# Side-chain substitutions in a nanobody against a Sphingomonas NTF2 family protein

The target, a nuclear transport factor 2 (NTF2) family protein from Sphingomonas: MHRIPAALLILTPLIPVAAQTPTVPDLAELRGAADAFRIAQERGDKAELERLLAPDFLFVRASGRVGDRREFIDGFTAPGIKLDPIRVSDPLLIRVSAEVAIVGGEAWLRGTQNGAALAQHYRFNDTFARRGGRWQVVYTQITPLPL

The starting nanobody (VHH): QVQLVETGGGLVQPGGSLRLSCTASGFTFRDYGMNWVRQAPGKGLEWLSGIGAGVNITYYADSVKGRFTISRDNAKNTLYLQMNSLQPDDTAVYFCAKEFNDFFPFVGTVGGFDYWGQGTQVTVSS

All structures and binding outcomes here came from computation, not experiment. Residues are numbered sequentially along each chain, not by an antibody scheme.

## The site

The binder's CDR3 made most of the contacts. Its F103 lay against target F59, F72, G75 and F76, and its F104 against target F76, I81, L109 and L118. Binder D102 formed salt bridges with target R61 and R65, while the backbones of binder P105 and V107 hydrogen-bonded to a target strand at A119 and A117. CDR1 met target S63 and R65, and CDR2 covered the target's C-terminal residues, P144 to L147.

Each variant was built on, and compared with, the best design so far, called the template.

## F100L

F100L, in CDR3, came out ahead in the prediction and became the template. The phenylalanine had rested against target Q113, which the leucine only grazed. An aromatic ring seemed unnecessary beside this polar residue, though the reduced contact did not itself explain the gain.

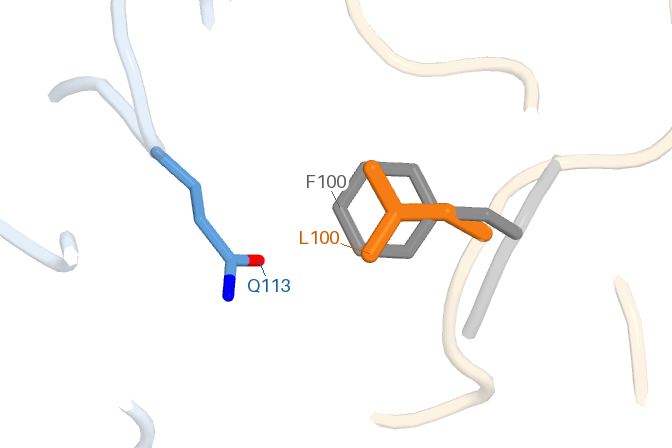
F100L beside target Q113, with the old side chain in gray, the new one in orange and the target's residue in blue. The close-ups each come from a single predicted structure, whose polar contacts are dashed; only those that persist from model to model count as bonds in the text.

## A53R and Y59F

The CDR2 pair A53R and Y59F scored far below the template and was dropped. Binder A53 had been just within reach of target S63, and binder Y59 had leaned on target L147. The variant could not be placed reliably on the target, so its contacts offered no way to divide the blame.

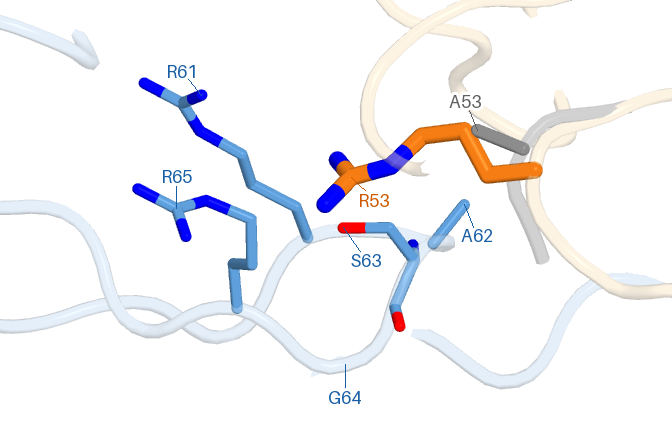
A53R, with the variant laid onto the earlier design's pose, near target R61, A62, S63, G64 and R65.

## Y59F

Y59F alone gave a much poorer predicted binder, so tyrosine stayed. The ring still met target L147, and binder L100 gained contact with target Q113. The substitution removed only a hydroxyl, which apparently mattered in a way the contacts did not reveal.

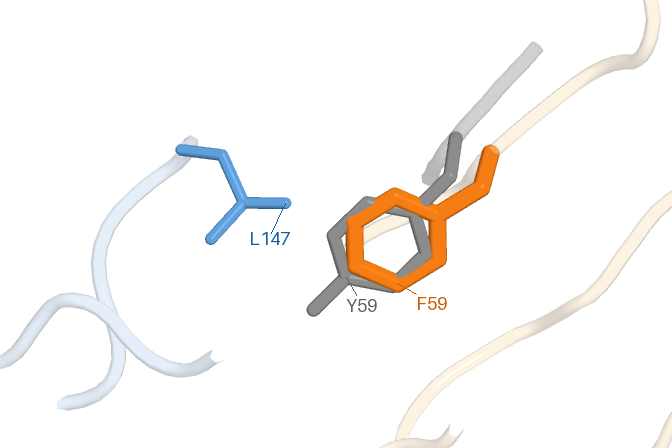
Y59F next to target L147.

## T109V

T109V, in CDR3, was expected to reduce affinity and was not kept. Threonine had touched target A116 and A117, whereas valine reached only A116. The two side chains are similar in shape, so the hydroxyl may have helped position the loop along the target strand.

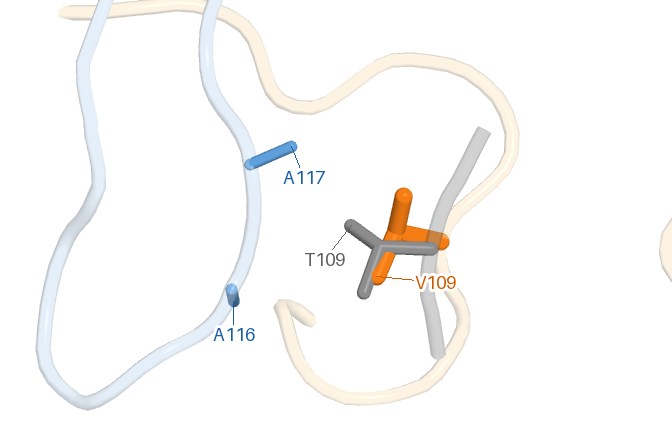
T109V alongside target A116 and A117.

## P105S and G111E

Together, the CDR3 substitutions P105S and G111E scored above the template, and both were carried forward. Serine preserved proline's backbone hydrogen bond to target A119 and its contact with target Q120. Glutamate settled against target A116, which glycine had hardly reached, while binder T109 lost contact with target A117. Added contact or a more adaptable backbone could have helped, but neither substitution was tested alone.

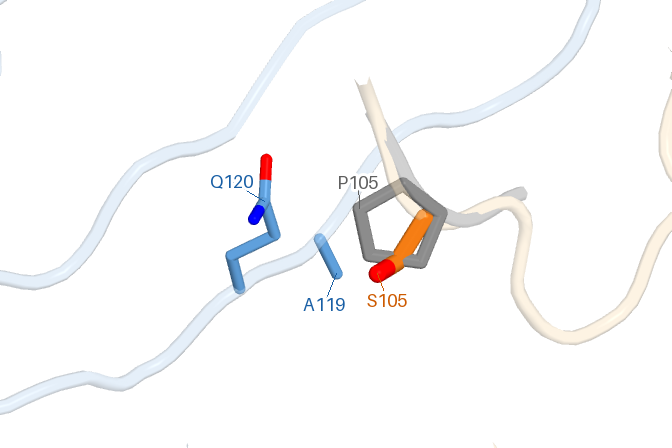
P105S with target A119 and Q120.

## F106P

With F106P in CDR3, the design fell far behind in the prediction and was discarded. Phenylalanine had covered target A116 and L118, and the variant had no dependable binding arrangement. Proline restricts the backbone and may have distorted the segment that paired with the target strand.

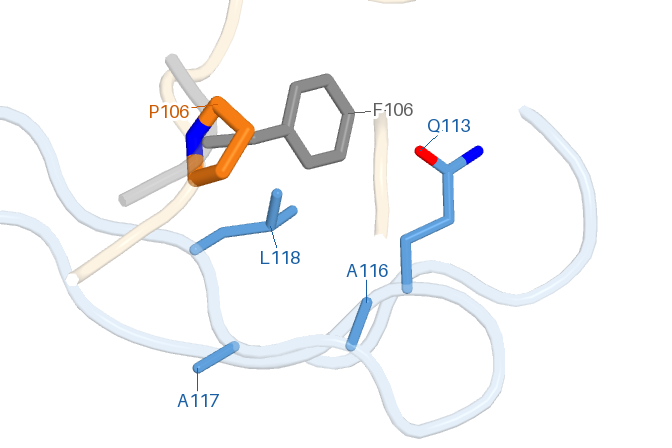
F106P near target Q113, A116, A117 and L118.

## F106V

F106V scored about level with the template, which stayed unchanged. Valine only brushed target A117 and L118. Binder D102 lost its salt bridge to target R65, and binder S105 and V107 lost their packing against target Q120 and L147, respectively. Meanwhile, binder D31 gained a salt bridge to target R61 and binder L100 met target Q113, perhaps offsetting the losses.

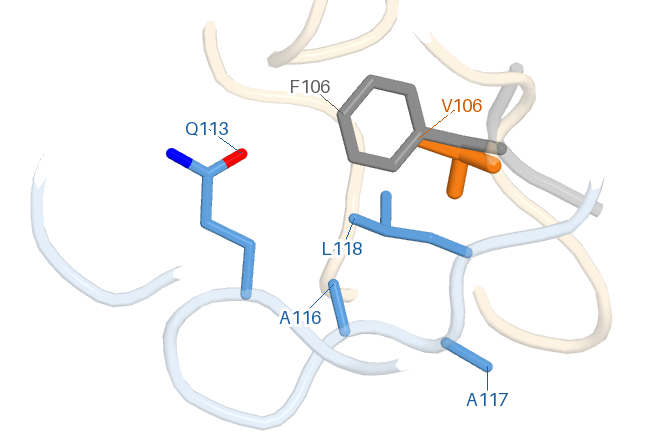
F106V near target Q113, A116, A117 and L118.

## G54R and F103V

Combining G54R in CDR2 with F103V in CDR3 was expected to reduce affinity sharply, and neither was kept. Binder G54 had sat at the edge of target A62 and S63, and binder F103 against the target's aromatic cluster. The variant's placement was uncertain. Valine may have been too small for the cluster, or arginine too large beside the target loop.

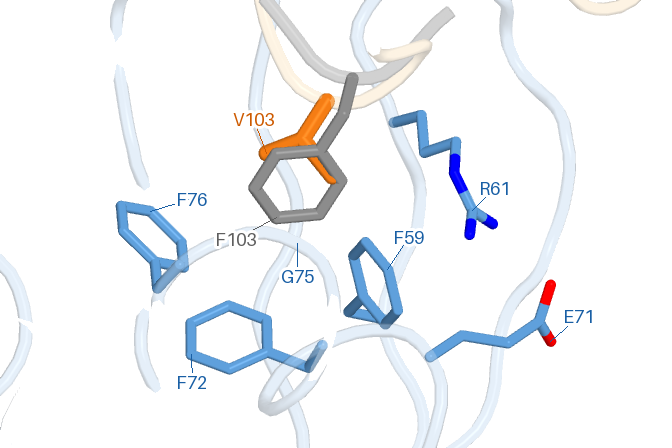
F103V among target F59, R61, E71, F72, G75 and F76.

## N101L

N101L, in CDR3, came out far behind in the prediction, so asparagine remained. Leucine traded a hydrogen bond to target Q113 for nonpolar contact with target I81 and Q113. New contacts appeared elsewhere, including binder F104 with target L83, but the salt bridge from binder D102 to target R65 was among those lost. Extra hydrophobic contact seemed a poor substitute for these polar links.

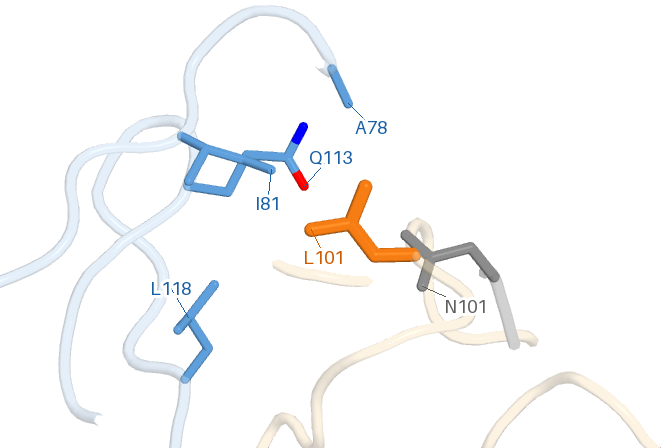
N101L with target A78, I81, Q113 and L118.

## N101M and F104I

The CDR3 variant carrying N101M and F104I was a far poorer predicted binder and was set aside. No trustworthy model of its complex emerged. Methionine lacks the amide that had bonded to target Q113, and isoleucine may have covered the target's hydrophobic patch less well than phenylalanine. Either could have been responsible.

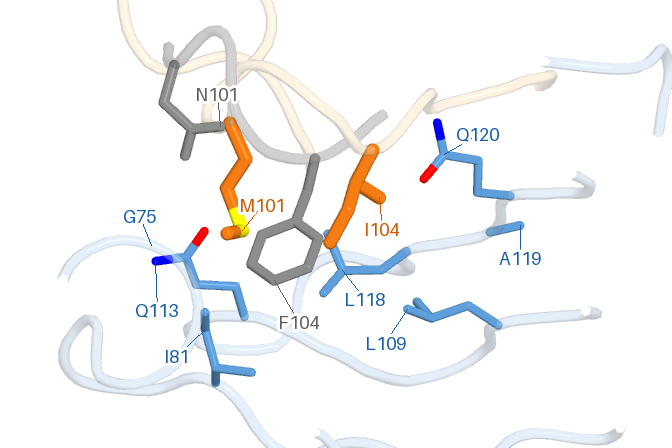
F104I and N101M amid target G75, I81, L109, Q113, L118, A119 and Q120.

## A53I and F104L

A53I in CDR2 with F104L in CDR3 scored far below the template and went no further. Isoleucine made fuller contact with target A62 and S63, while leucine kept target L109 and L118 but lost F76 and I81. The binder shifted, and its D102 no longer paired with target R65. Added bulk at one position, lost bulk at the other, or both may have displaced it.

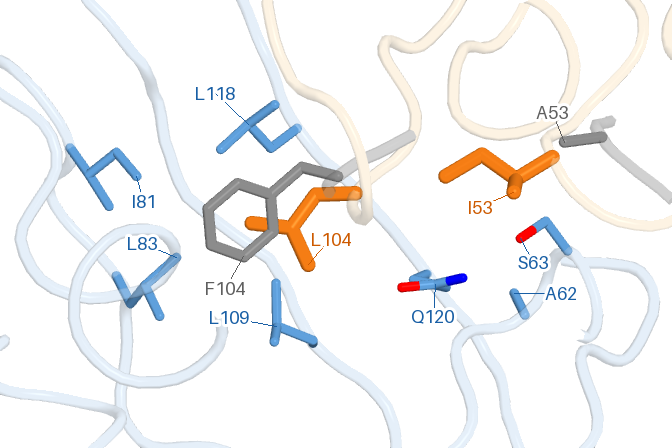
F104L and A53I with target A62, S63, I81, L83, L109, L118 and Q120.

## F106I

F106I came out behind in the prediction and was not adopted. Isoleucine merely skimmed target A116, A117 and L118. As with valine, binder D102 lost its bridge to target R65 and binder S105 its packing against target Q120. This time no new contacts appeared elsewhere, which may explain why such similar side chains fared differently.

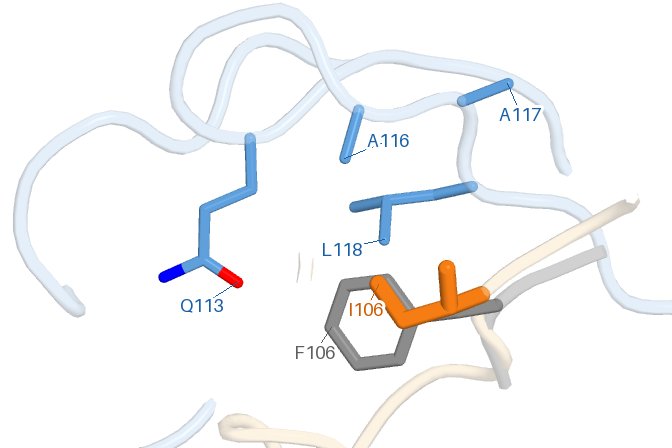
F106I near target Q113, A116, A117 and L118.

## D31F

D31F, in CDR1, was expected to enhance affinity and joined the template. Aspartate's hydrogen bond to target S63 and salt bridge to target R65 gave way to a ring lying against R65, possibly a cation–π interaction. Binder D102, which still paired with both target arginines, added packing against R61, and binder S105 gained a backbone hydrogen bond to target Q120. A second negative charge there was apparently dispensable.

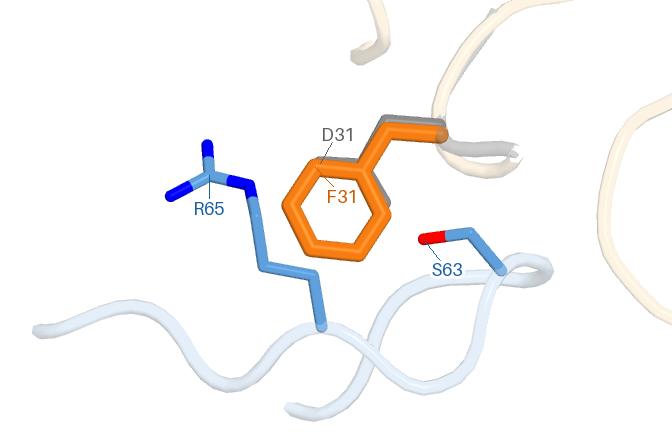
D31F beside target S63 and R65.

## A53Y

The CDR2 substitution A53Y produced a much poorer predicted binder, so alanine was retained. Alanine by now rested on target S63. Tyrosine reached target A62 as well, but binder D102 lost its packing against target R61. A large side chain probably fitted this loop poorly, a reading consistent with the paired variants containing A53R and A53I.

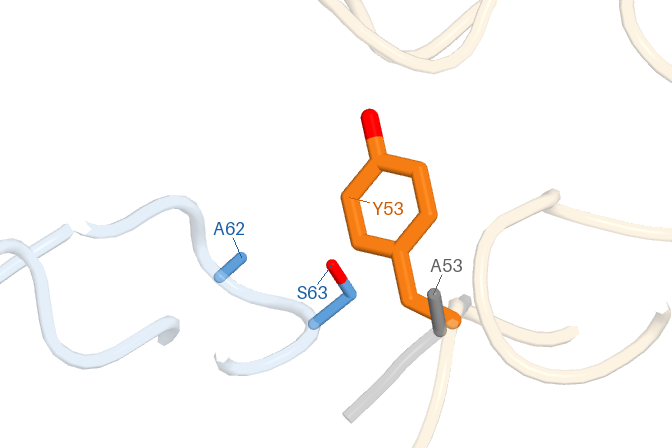
A53Y next to target A62 and S63.

## F31V

F31V scored below the template, leaving phenylalanine in CDR1. Valine contacted target S63 as well as R65, so touching more residues was not enough. A flat aromatic face likely suited the arginine better than a small branched side chain did.

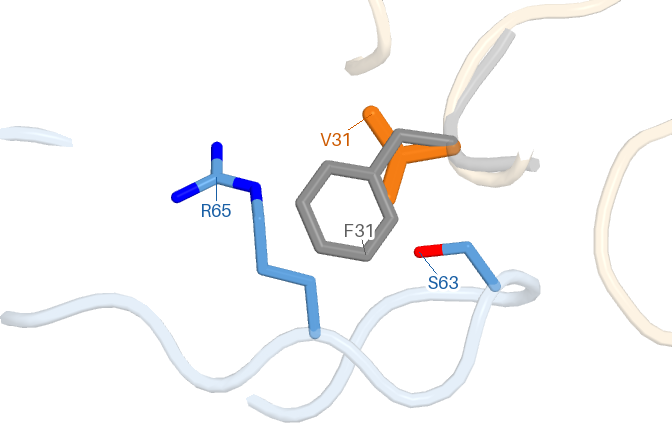
F31V beside target S63 and R65.

## F103P

F103P, in CDR3, was expected to reduce affinity greatly and was rejected. It removed the ring that had met target F59, F72, G75 and F76, and the complex could no longer be modelled with confidence. Lost aromatic packing, backbone strain or both were plausible causes.

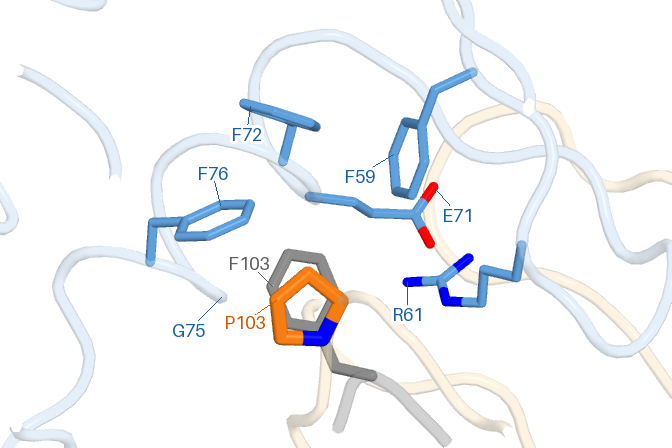
F103P among target F59, R61, E71, F72, G75 and F76.

## The final design

The best design overall: QVQLVETGGGLVQPGGSLRLSCTASGFTFRFYGMNWVRQAPGKGLEWLSGIGAGVNITYYADSVKGRFTISRDNAKNTLYLQMNSLQPDDTAVYFCAKELNDFFSFVGTVEGFDYWGQGTQVTVSS

It carried D31F, F100L, P105S and G111E, scored far above the starting nanobody and had a confidently predicted interface.

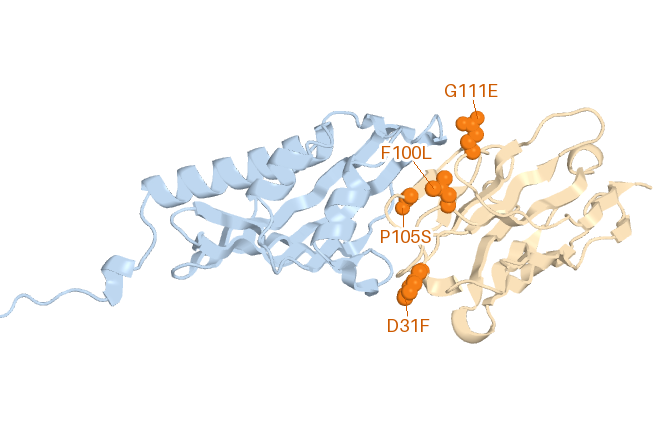
The whole final complex, with the target in pale blue, the binder in pale orange and the side chains that differ from the start as orange spheres.

## What this target wants from a binder

The predictions favored a CDR3 with phenylalanines at 103 and 104 against the target's hydrophobic surface, although 104 was changed only in pairs. Beside them, the best design kept polar partners: N101 for target Q113, and D102 for target R61 and R65. The binder backbone at 105 and 107 paired with the target strand.

Around this core, the predictions preferred an aromatic ring at binder position 31, a small residue at 53, leucine over phenylalanine at 100, and the hydroxyl-bearing Y59 and T109. Binder S105 and E111 were favored as a pair. Position 106 tolerated valine in place of phenylalanine, but did less well with isoleucine.

The changes to avoid in the binder, by these predictions, were proline at 103 or 106, bulk at 53, a hydrophobic replacement for N101 and loss of the Y59 hydroxyl.